The surface covered by the binder ran from a strand near the target's N-terminus, through a loop, and along one face of the following helix. The target was the ribosome-associated translation inhibitor RaiA from a Candidatus Woesearchaeota archaeon, and the binder was a 114-residue nanobody. All structures and outcomes here were computed, and none was checked by experiment.

Target sequence: MEPIQITGIKDLDEMEIESVNRLANRYYSKIQREIKNITSLTVHIKSYEKQGREKKYSVHVKVIAPTRIFVSTKTSDWDLEKALHKSFRDVIREMQHSLHTDDQHKKGR

Starting nanobody, numbered sequentially rather than by an antibody scheme: QVQLQESGGGLVQAGGSLRLSCAASGSISEILFMGWYRQAPGKQREFVAISRDDRASYAGSVKGRFTISRDNAKNTVYLQMNSLEPEDTAVYYCNVIDSSFPYWGQGTQVTVSA

Folding the sequences together gives this model.
């Protein structure tokens, strides 16, 4: 099974696809360092024009591990790379919070 | 499952040329994107050139010197590299997005000697 799945890119131009592809690969490497045994990363792009103007981007990121799933589903921006960064940072923060709550030794100190 | 086979790398003197090839095979459904990236030692992988439909785009550092082209019947993408400089030394990776899945080649070394 391929570790990275990217969807919603058919309506993007080639440079937008390049940004998604590059950032997904980069953040996948960072996520692997945060949590071992990651099964997959799914990145979904929704793009839509608001009021006949510039495109706005909504980015959904899902990280699947053997016993946990981490998601970001509420991030958007008029700049695709900013939306991607927001979504990945959001899911990484969720992962880090989960690791902290599993540390029983924090309470004993 | 899509397999990528890169070829054409090697050692070349500054000012010289190389042509990279990348053939996609296996269970191909719909290729949405084909491109080339490169990674020099100690650096992040960077964009070089991409082709989608009948359009191509290039990183600024290679524009005018590199040309991407495709043979859709063979599911093969090429990178013609002219006027090579030592700064072009890197492992070059073919990248293809088929349907929802990005695939990366194992890379081919390009070394440009002064």
């Amino acid at each position: 099974m391929e570790p990275i799945q990217i969807t919603g890119i058919k309506d993007l131009d080639e440079m937008e696809i390049e940004s998604v592809n590059r950032l997904a690969n980069r953040y996948y490497s960072k996520i692997q360092r945060e949590i071992k045994n990651i099964t997959s990363l799914t990145v979904h792009i929704k793009s839509y024009e608001k009021q006949g103007r510039e495109k706005k981007y909504s980015v959904h990121v899902k990280v699947i591990a053997p016993t946990r799933i981490f998601v970001s589903t509420k991030t958007s921006d008029w700049d695709l790379e900013k939306a991607l960064h927001k979504s990945f940072r959001d899911v990484i923060r969720e992962m880090q919070h989960s690791l902290h709550t599993d540390d029983q030794h924090k309470k004993g100190r | 499952q899509v397999q990528l086979q890169e070829s054409g790398g090697g050692l070349v003197q500054a000012g010289g040329s190389l042509r990279l090839s990348c053939a996609a095979s296996g269970s191909i459904s719909e290729i949405l994107f084909m491109g080339w990236y490169r990674q020099a030692p100690g650096k992040q992988r960077e964009f070089v050139a991409i082709s989608r439909d009948d359009r191509a785009s290039y990183a600024g550092s290679v524009k005018g010197r590199f040309t991407i082209s495709r043979d859709n019947a063979k599911n093969t993408v090429y990178l013609q590299m002219n006027s090579l400089e030592p700064e072009d030394t890197a492992v070059y990776y073919c990248n293809v997005i088929d349907s929802s899945f990005p695939y990366w080649g194992q890379g081919t070394q390009v070394t440009v000697s002064a």

In the starting model, CDR3 lay along the target's strand and reached Asn21 on its helix. CDR1 met the target's loop at Ile9 and Lys10, while CDR2 and nearby framework residues covered target Glu14, Met15 and Glu18. This design was the first baseline, the best so far, on which mutants were built and against which they were judged. Every replacement was in the binder.

The first mutant carried Phe101Tyr in CDR3, and predicted binding moved neither up nor down. Phenylalanine had rested against target Glu2 and Gln5, whereas tyrosine kept only Gln5. The added hydroxyl seemed tolerated without offering anything, and the baseline stayed.

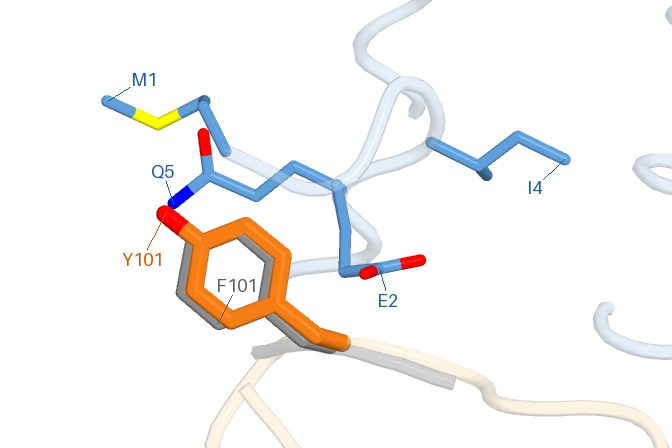
Phe101Tyr near target Glu2, Ile4 and Gln5, with the old side chain gray, the new one orange and target residues blue. Here and below, any dashes link polar atoms that lie close in one sampled model; the text follows the consensus of the predictions, so the two can differ.

Leu32Glu in CDR1, together with Phe101Tyr, was predicted to make a far poorer binder. Leu32 had lain against target Ile9 and Lys10, but the mutant could not be placed reliably on the target. Since Tyr101 alone had been harmless, the likely cause was a carboxylate beside the hydrophobic Ile9, even with a lysine nearby.

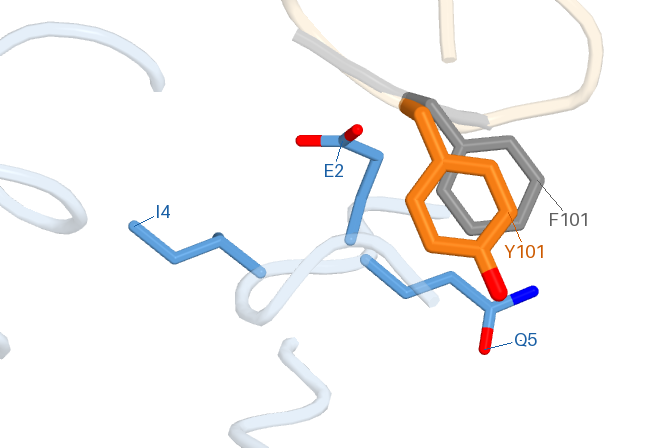
The Phe101Tyr replacement of this double mutant, with target Glu2, Ile4 and Gln5.

Grafting Leu32Ile and Phe101Tyr onto the baseline improved its modelled grip. Ile32 stayed on target Ile9 but left Lys10, while Tyr101 touched Glu2 and hydrogen-bonded to Gln5. Binder Ser100 also gained a hydrogen bond to Gln5, and framework Gln44 stopped resting on target Arg26. Tyr101 had done nothing alone, which pointed to the branched isoleucine, although the pair may have acted together. Both were carried into the new baseline.

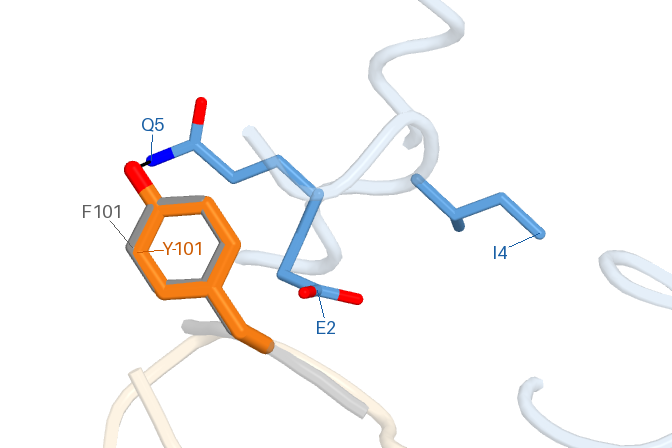
Phe101Tyr in the mutant that also carried Leu32Ile, with target Glu2, Ile4 and Gln5.

After Pro102Tyr in CDR3, computed binding fell steeply. Proline had sat against target Ile4 and Ile6, and with tyrosine the model found no convincing complex. The aromatic ring was probably too large for this spot between strand and helix.

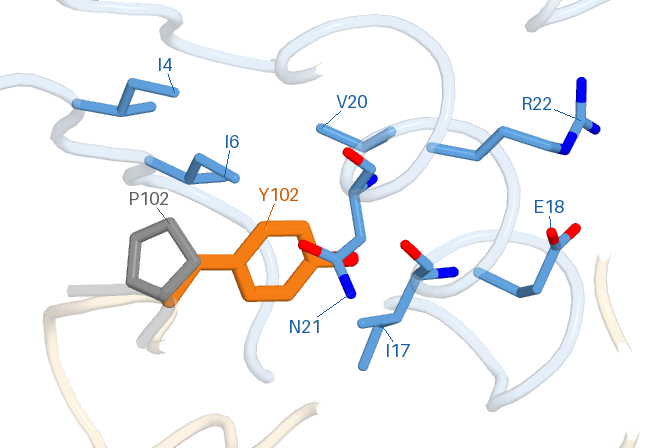
Pro102Tyr laid onto the baseline pose, near target Ile4, Ile6, Ile17 and Asn21.

Ile97Arg, also in CDR3, was expected to leave a much weaker binder. Isoleucine had covered target Ile9 and Asn21, whereas the arginine mutant had no dependable binding position. A long, charged side chain presumably suited this partly hydrophobic patch badly.

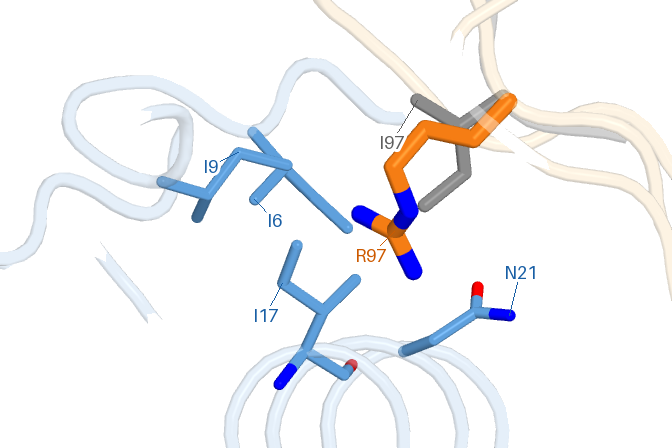
Ile97Arg superposed on the baseline complex, with target Ile6, Ile9, Ile17 and Asn21.

Putting Ser57Asp into CDR2 greatly loosened the predicted grip. The serine had hydrogen-bonded to target Glu14, and the mutant's placement became uncertain. Aspartate would have swapped a hydrogen-bond donor for a negative charge facing another, a plausible source of repulsion.

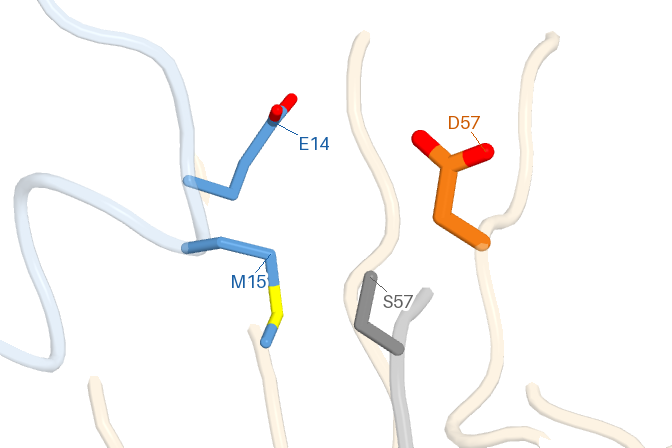
Ser57Asp beside target Glu14 and Met15.

With Ile32Met in CDR1, modelled binding moved downward. Methionine reached target Lys10 as well as Ile9, and CDR2 picked up contacts with Glu14 and Met15. However, the hydrogen bond from binder Tyr101 to Gln5 disappeared, as did the contacts of Phe33 with target Glu18 and Trp104 with target Asn25. The longer, more flexible side chain may have shifted how the whole binder sat.

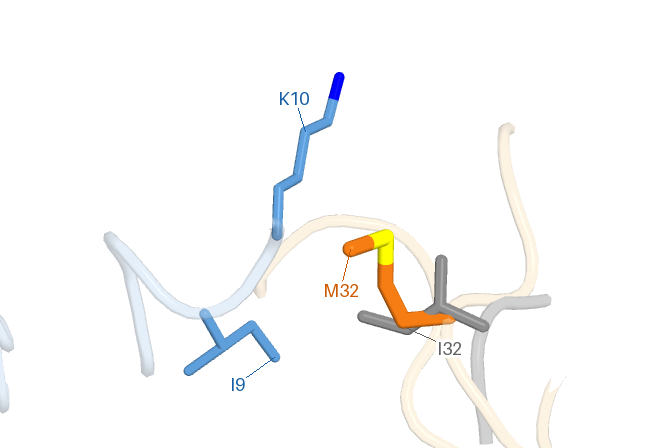
Ile32Met with target Ile9 and Lys10.

Ser100Arg in CDR3 was predicted to give a poorer binder. Serine had hydrogen-bonded to target Gln5 and paired its backbone with that of Ile6. Arginine did neither and only grazed Ile4, suggesting that its bulk pulled this part of CDR3 off the strand.

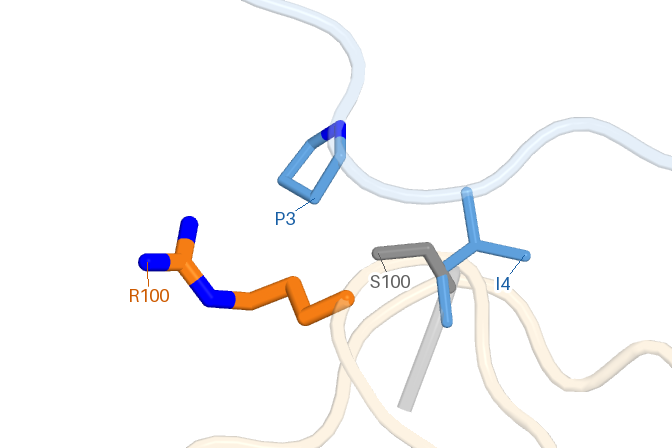
Ser100Arg near target Pro3 and Ile4, with the baseline binder laid onto the mutant's pose.

Introducing Arg52Leu in CDR2 sharply weakened the computed hold. Arginine had donated hydrogen bonds to the backbone of target Lys10 and Leu12 while lying against Glu14 and Ile17. Leucine could not supply those bonds, which may be why no trustworthy complex emerged.

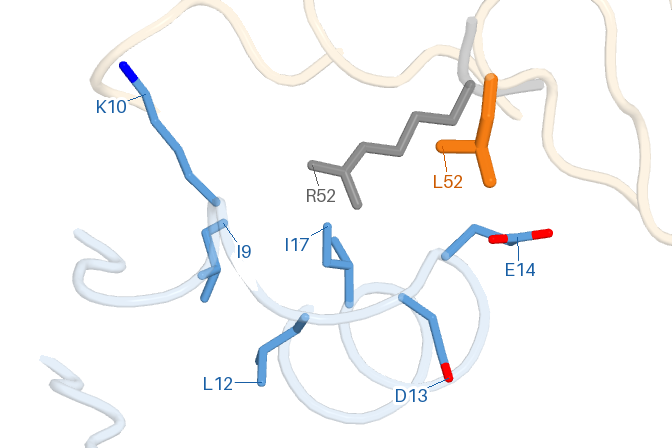
Arg52Leu placed on the baseline pose, with target Lys10, Leu12, Glu14 and Ile17.

Per the model, binding after Arg55Ser in CDR2 dropped a long way. In the baseline, arginine had formed a salt bridge with target Glu14. Serine still hydrogen-bonded to that glutamate, but the charge pairing was gone, along with the bond from binder Ser100 to Gln5. A neutral donor was apparently a poor substitute for positive charge here.

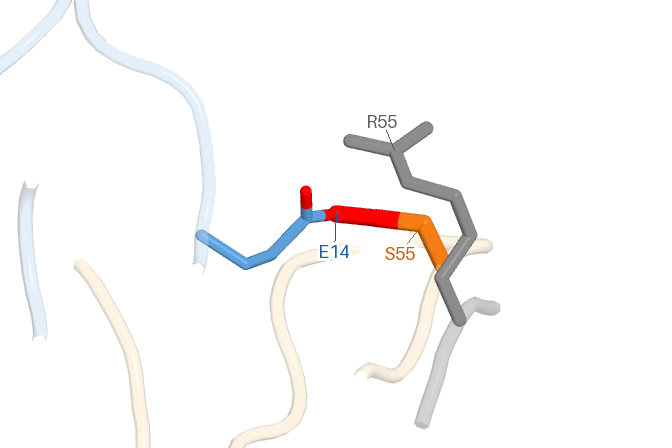
Ile-free close-up of Arg55Ser with target Glu14.

The CDR3 pair Ile97Lys and Tyr101Phe was predicted to leave a far poorer binder. Ile97 had touched target Ile9 and Asn21, and Tyr101 had engaged Glu2 and Gln5, but the mutant's position was unresolved. The replacements were not separated. Lysine was the stronger suspect, since arginine had fared as badly there and phenylalanine had been accommodated in the starting design.

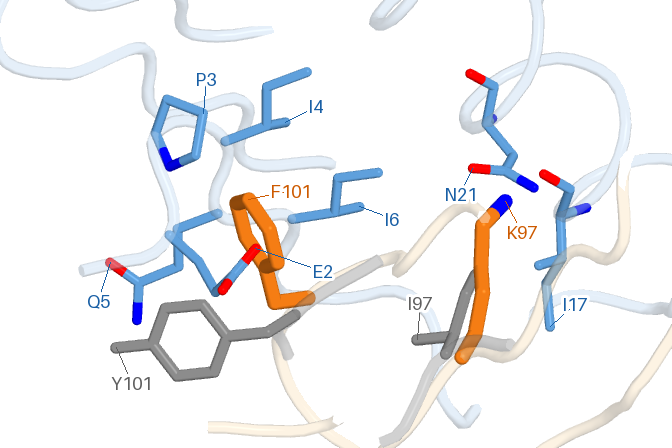
Ile97Lys and Tyr101Phe laid onto the baseline pose, with target Glu2, Gln5, Ile6, Ile17 and Asn21.

Grafting Arg52Ile onto the baseline loosened its expected grip severely. Arginine's bonds to the target's loop backbone gave way to a complex too uncertain to interpret. As with leucine, a short hydrocarbon seemed unable to do the work of a long, polar-tipped side chain.

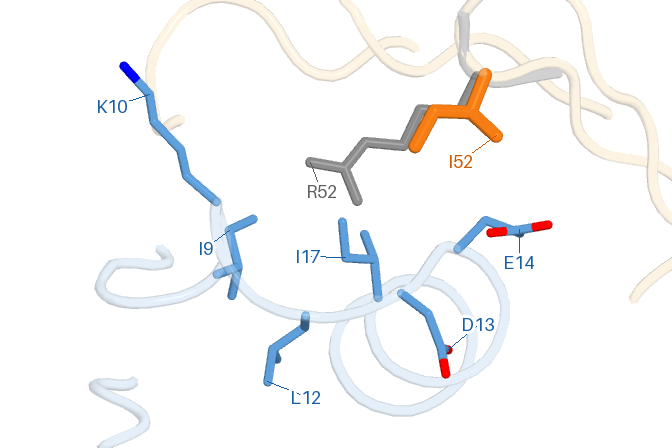
Arg52Ile superposed on the baseline complex, near target Lys10, Leu12, Glu14 and Ile17.

After Arg52Lys, predicted binding moved upward. Lysine kept the hydrogen bonds to the backbone of target Lys10 and Leu12, stayed against Glu14 and Ile17, and also nestled against Leu12. Binder Phe33 and Ser57 gained contact with Glu14, and Ile50 with Glu18. The slimmer ammonium tip may have fitted the loop's carbonyls better and let neighboring residues close in. This mutant became the baseline.

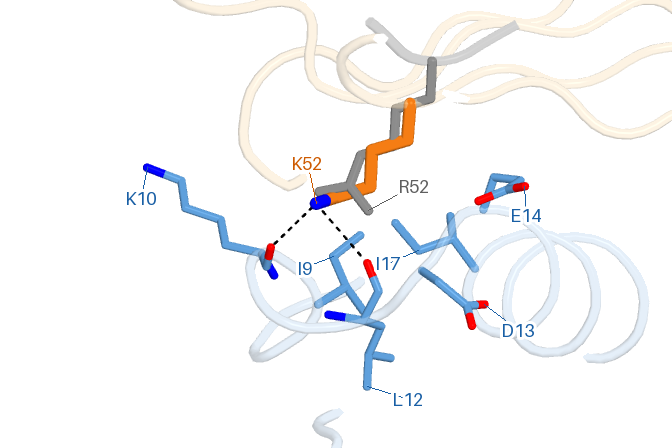
Arg52Lys with target Lys10, Leu12, Asp13, Glu14 and Ile17.

Lys52Glu was computed to make a much poorer binder. Where lysine had bonded to the target's loop, glutamate left no credible bound arrangement. It could not donate to backbone carbonyls, and would probably have been repelled by target Asp13 and Glu14.

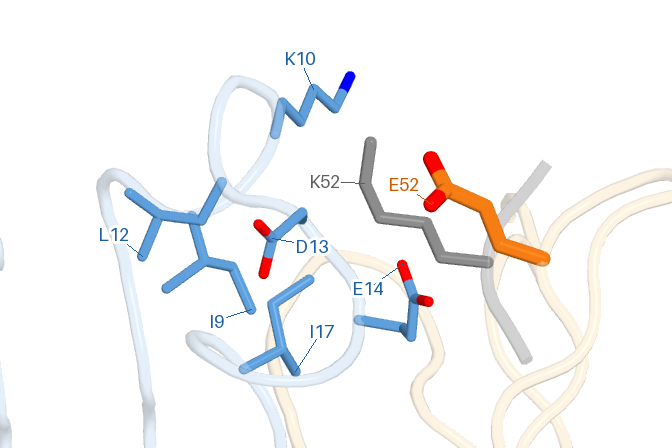
Lys52Glu placed on the baseline pose, with target Lys10, Leu12, Asp13 and Glu14.

Asn95Ile, at the base of CDR3, loosened the modelled grip. Asparagine had hydrogen-bonded to target Asn21, which isoleucine merely brushed. Binder Tyr37 gained a hydrogen bond to Glu18, but Phe33 lost contact with that residue and Pro102 with Ile6. The target's amide appeared to prefer a polar partner here.

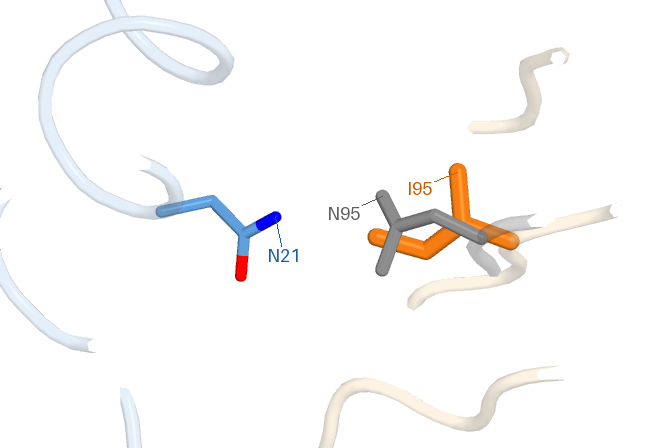
Asn95Ile beside target Asn21.

With Ser57Leu in CDR2, predicted binding fell far below the baseline. Serine had hydrogen-bonded to target Glu14 and fitted against Glu14 and Met15, while the leucine mutant could not be docked with confidence. Taken with the aspartate result, this suggested a need for a small hydrogen-bond donor.

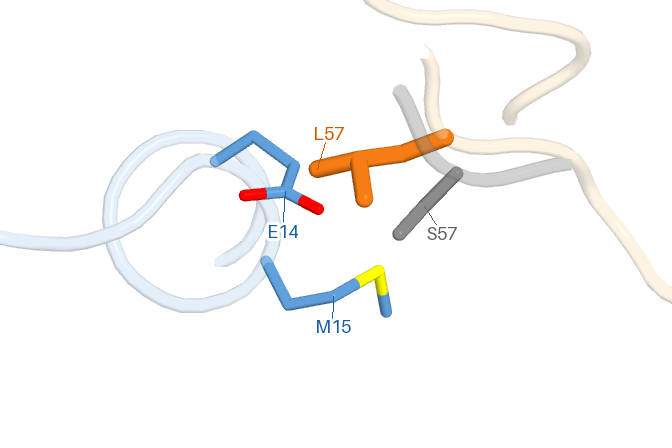
Ser57Leu laid onto the baseline pose, with target Glu14 and Met15.

Pro102Ser in CDR3 was predicted to give a better binder. Proline had only rested against target Ile4 and Ile6. Serine kept the Ile6 contact, formed a backbone-to-backbone hydrogen bond with Ile4 and also bonded to Asn21. Binder Tyr101 and Tyr103 reached target Pro3, although Ser100 lost its bond to Gln5, and Phe33 and Tyr37 left Glu18. Proline lacks a backbone NH, so removing it plausibly let CDR3 pair further along the strand. Ser102 entered the baseline.

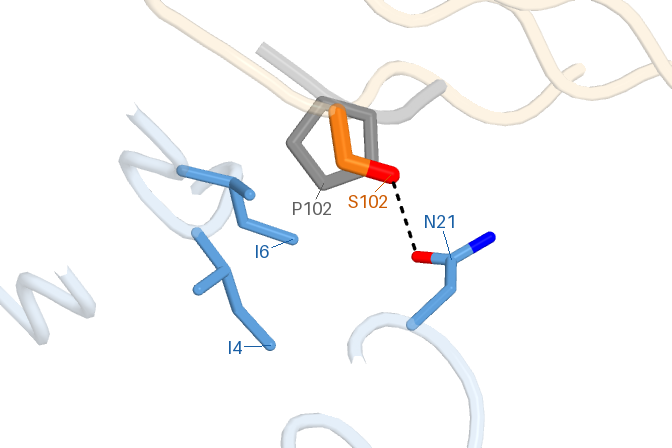
Pro102Ser with target Ile4, Ile6 and Asn21.

Ser102Gly left the computed grip essentially unchanged. Glycine kept the backbone bond with target Ile4 but gave up the contacts with Ile6 and Asn21. Elsewhere, binder Ile97 reached Ile6 and Trp104 hydrogen-bonded to Asn25. This suggested that the backbone mattered more than the hydroxyl, though the new contacts may have compensated. The baseline kept serine.

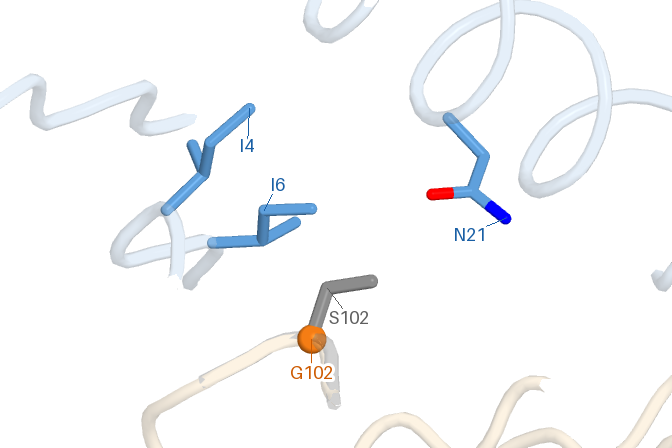
Ser102Gly with target Ile4, Ile6 and Asn21.

After Ser102Tyr, modelled binding dropped sharply. Tyrosine spread over target Glu2, Ile4, Ile6 and Asn21 and hydrogen-bonded to Asn21 and Asn25. Yet serine's backbone bond with Ile4 vanished, as did that between binder Ser100 and Ile6, and CDR2 lost contacts with Lys10 and Glu14. The ring seemed to wedge CDR3 away from the strand, a cost its own contacts did not repay.

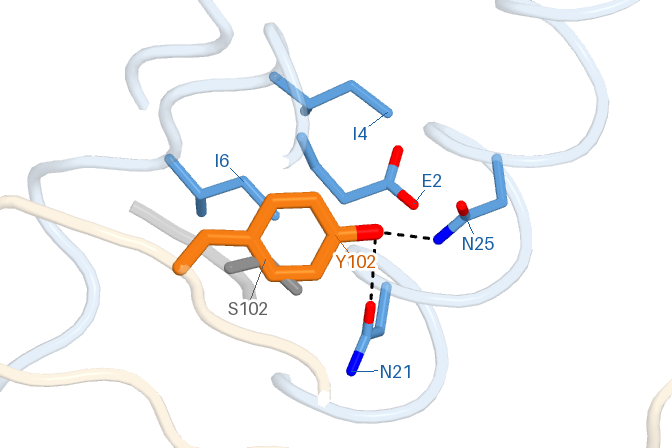
Ser102Tyr with target Glu2, Ile4, Ile6, Asn21 and Asn25.

The best design overall carried Leu32Ile, Arg52Lys, Phe101Tyr and Pro102Ser. It was predicted to bind far better than the starting nanobody, and its interface was modelled with confidence.

Final sequence: QVQLQESGGGLVQAGGSLRLSCAASGSISEIIFMGWYRQAPGKQREFVAISKDDRASYAGSVKGRFTISRDNAKNTVYLQMNSLEPEDTAVYYCNVIDSSYSYWGQGTQVTVSA

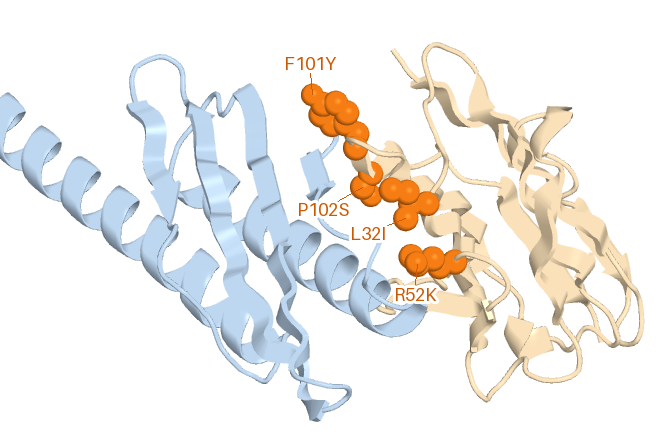
The whole final complex, with the target pale blue, the binder pale orange and side chains that differ from the start as orange spheres.

Along the target's strand, the predictions favored backbone pairing with Ile6 and Ile4, supported by small residues at binder positions 100 and 102. Serine suited both, and glycine did about as well as serine at 102. Either phenylalanine or tyrosine was tolerated at 101, beside target Gln5. Target Ile9 was best met by branched hydrophobic residues, with isoleucine at binder positions 32 and 97, while target Asn21 favored the polar Asn95.

At the target's loop and the start of its helix, the predictions favored a long, positive donor at binder position 52, lysine over arginine, reaching the backbone of Lys10 and Leu12. Target Glu14 was best faced by the small hydroxyl of Ser57. Arg55 also appeared worth keeping, although its salt bridge was not evident in the final model. Binder Glu30 paired with target Lys10, and Phe33, Phe47 and Ile50 covered the helix, but these positions were never varied. The changes to avoid, by these predictions, were acids at 52 and 57, charge at 32 and 97, hydrocarbon side chains in place of the donors at 52, 57 and 95, and bulk at 100 or 102 that could break the pairing with the strand.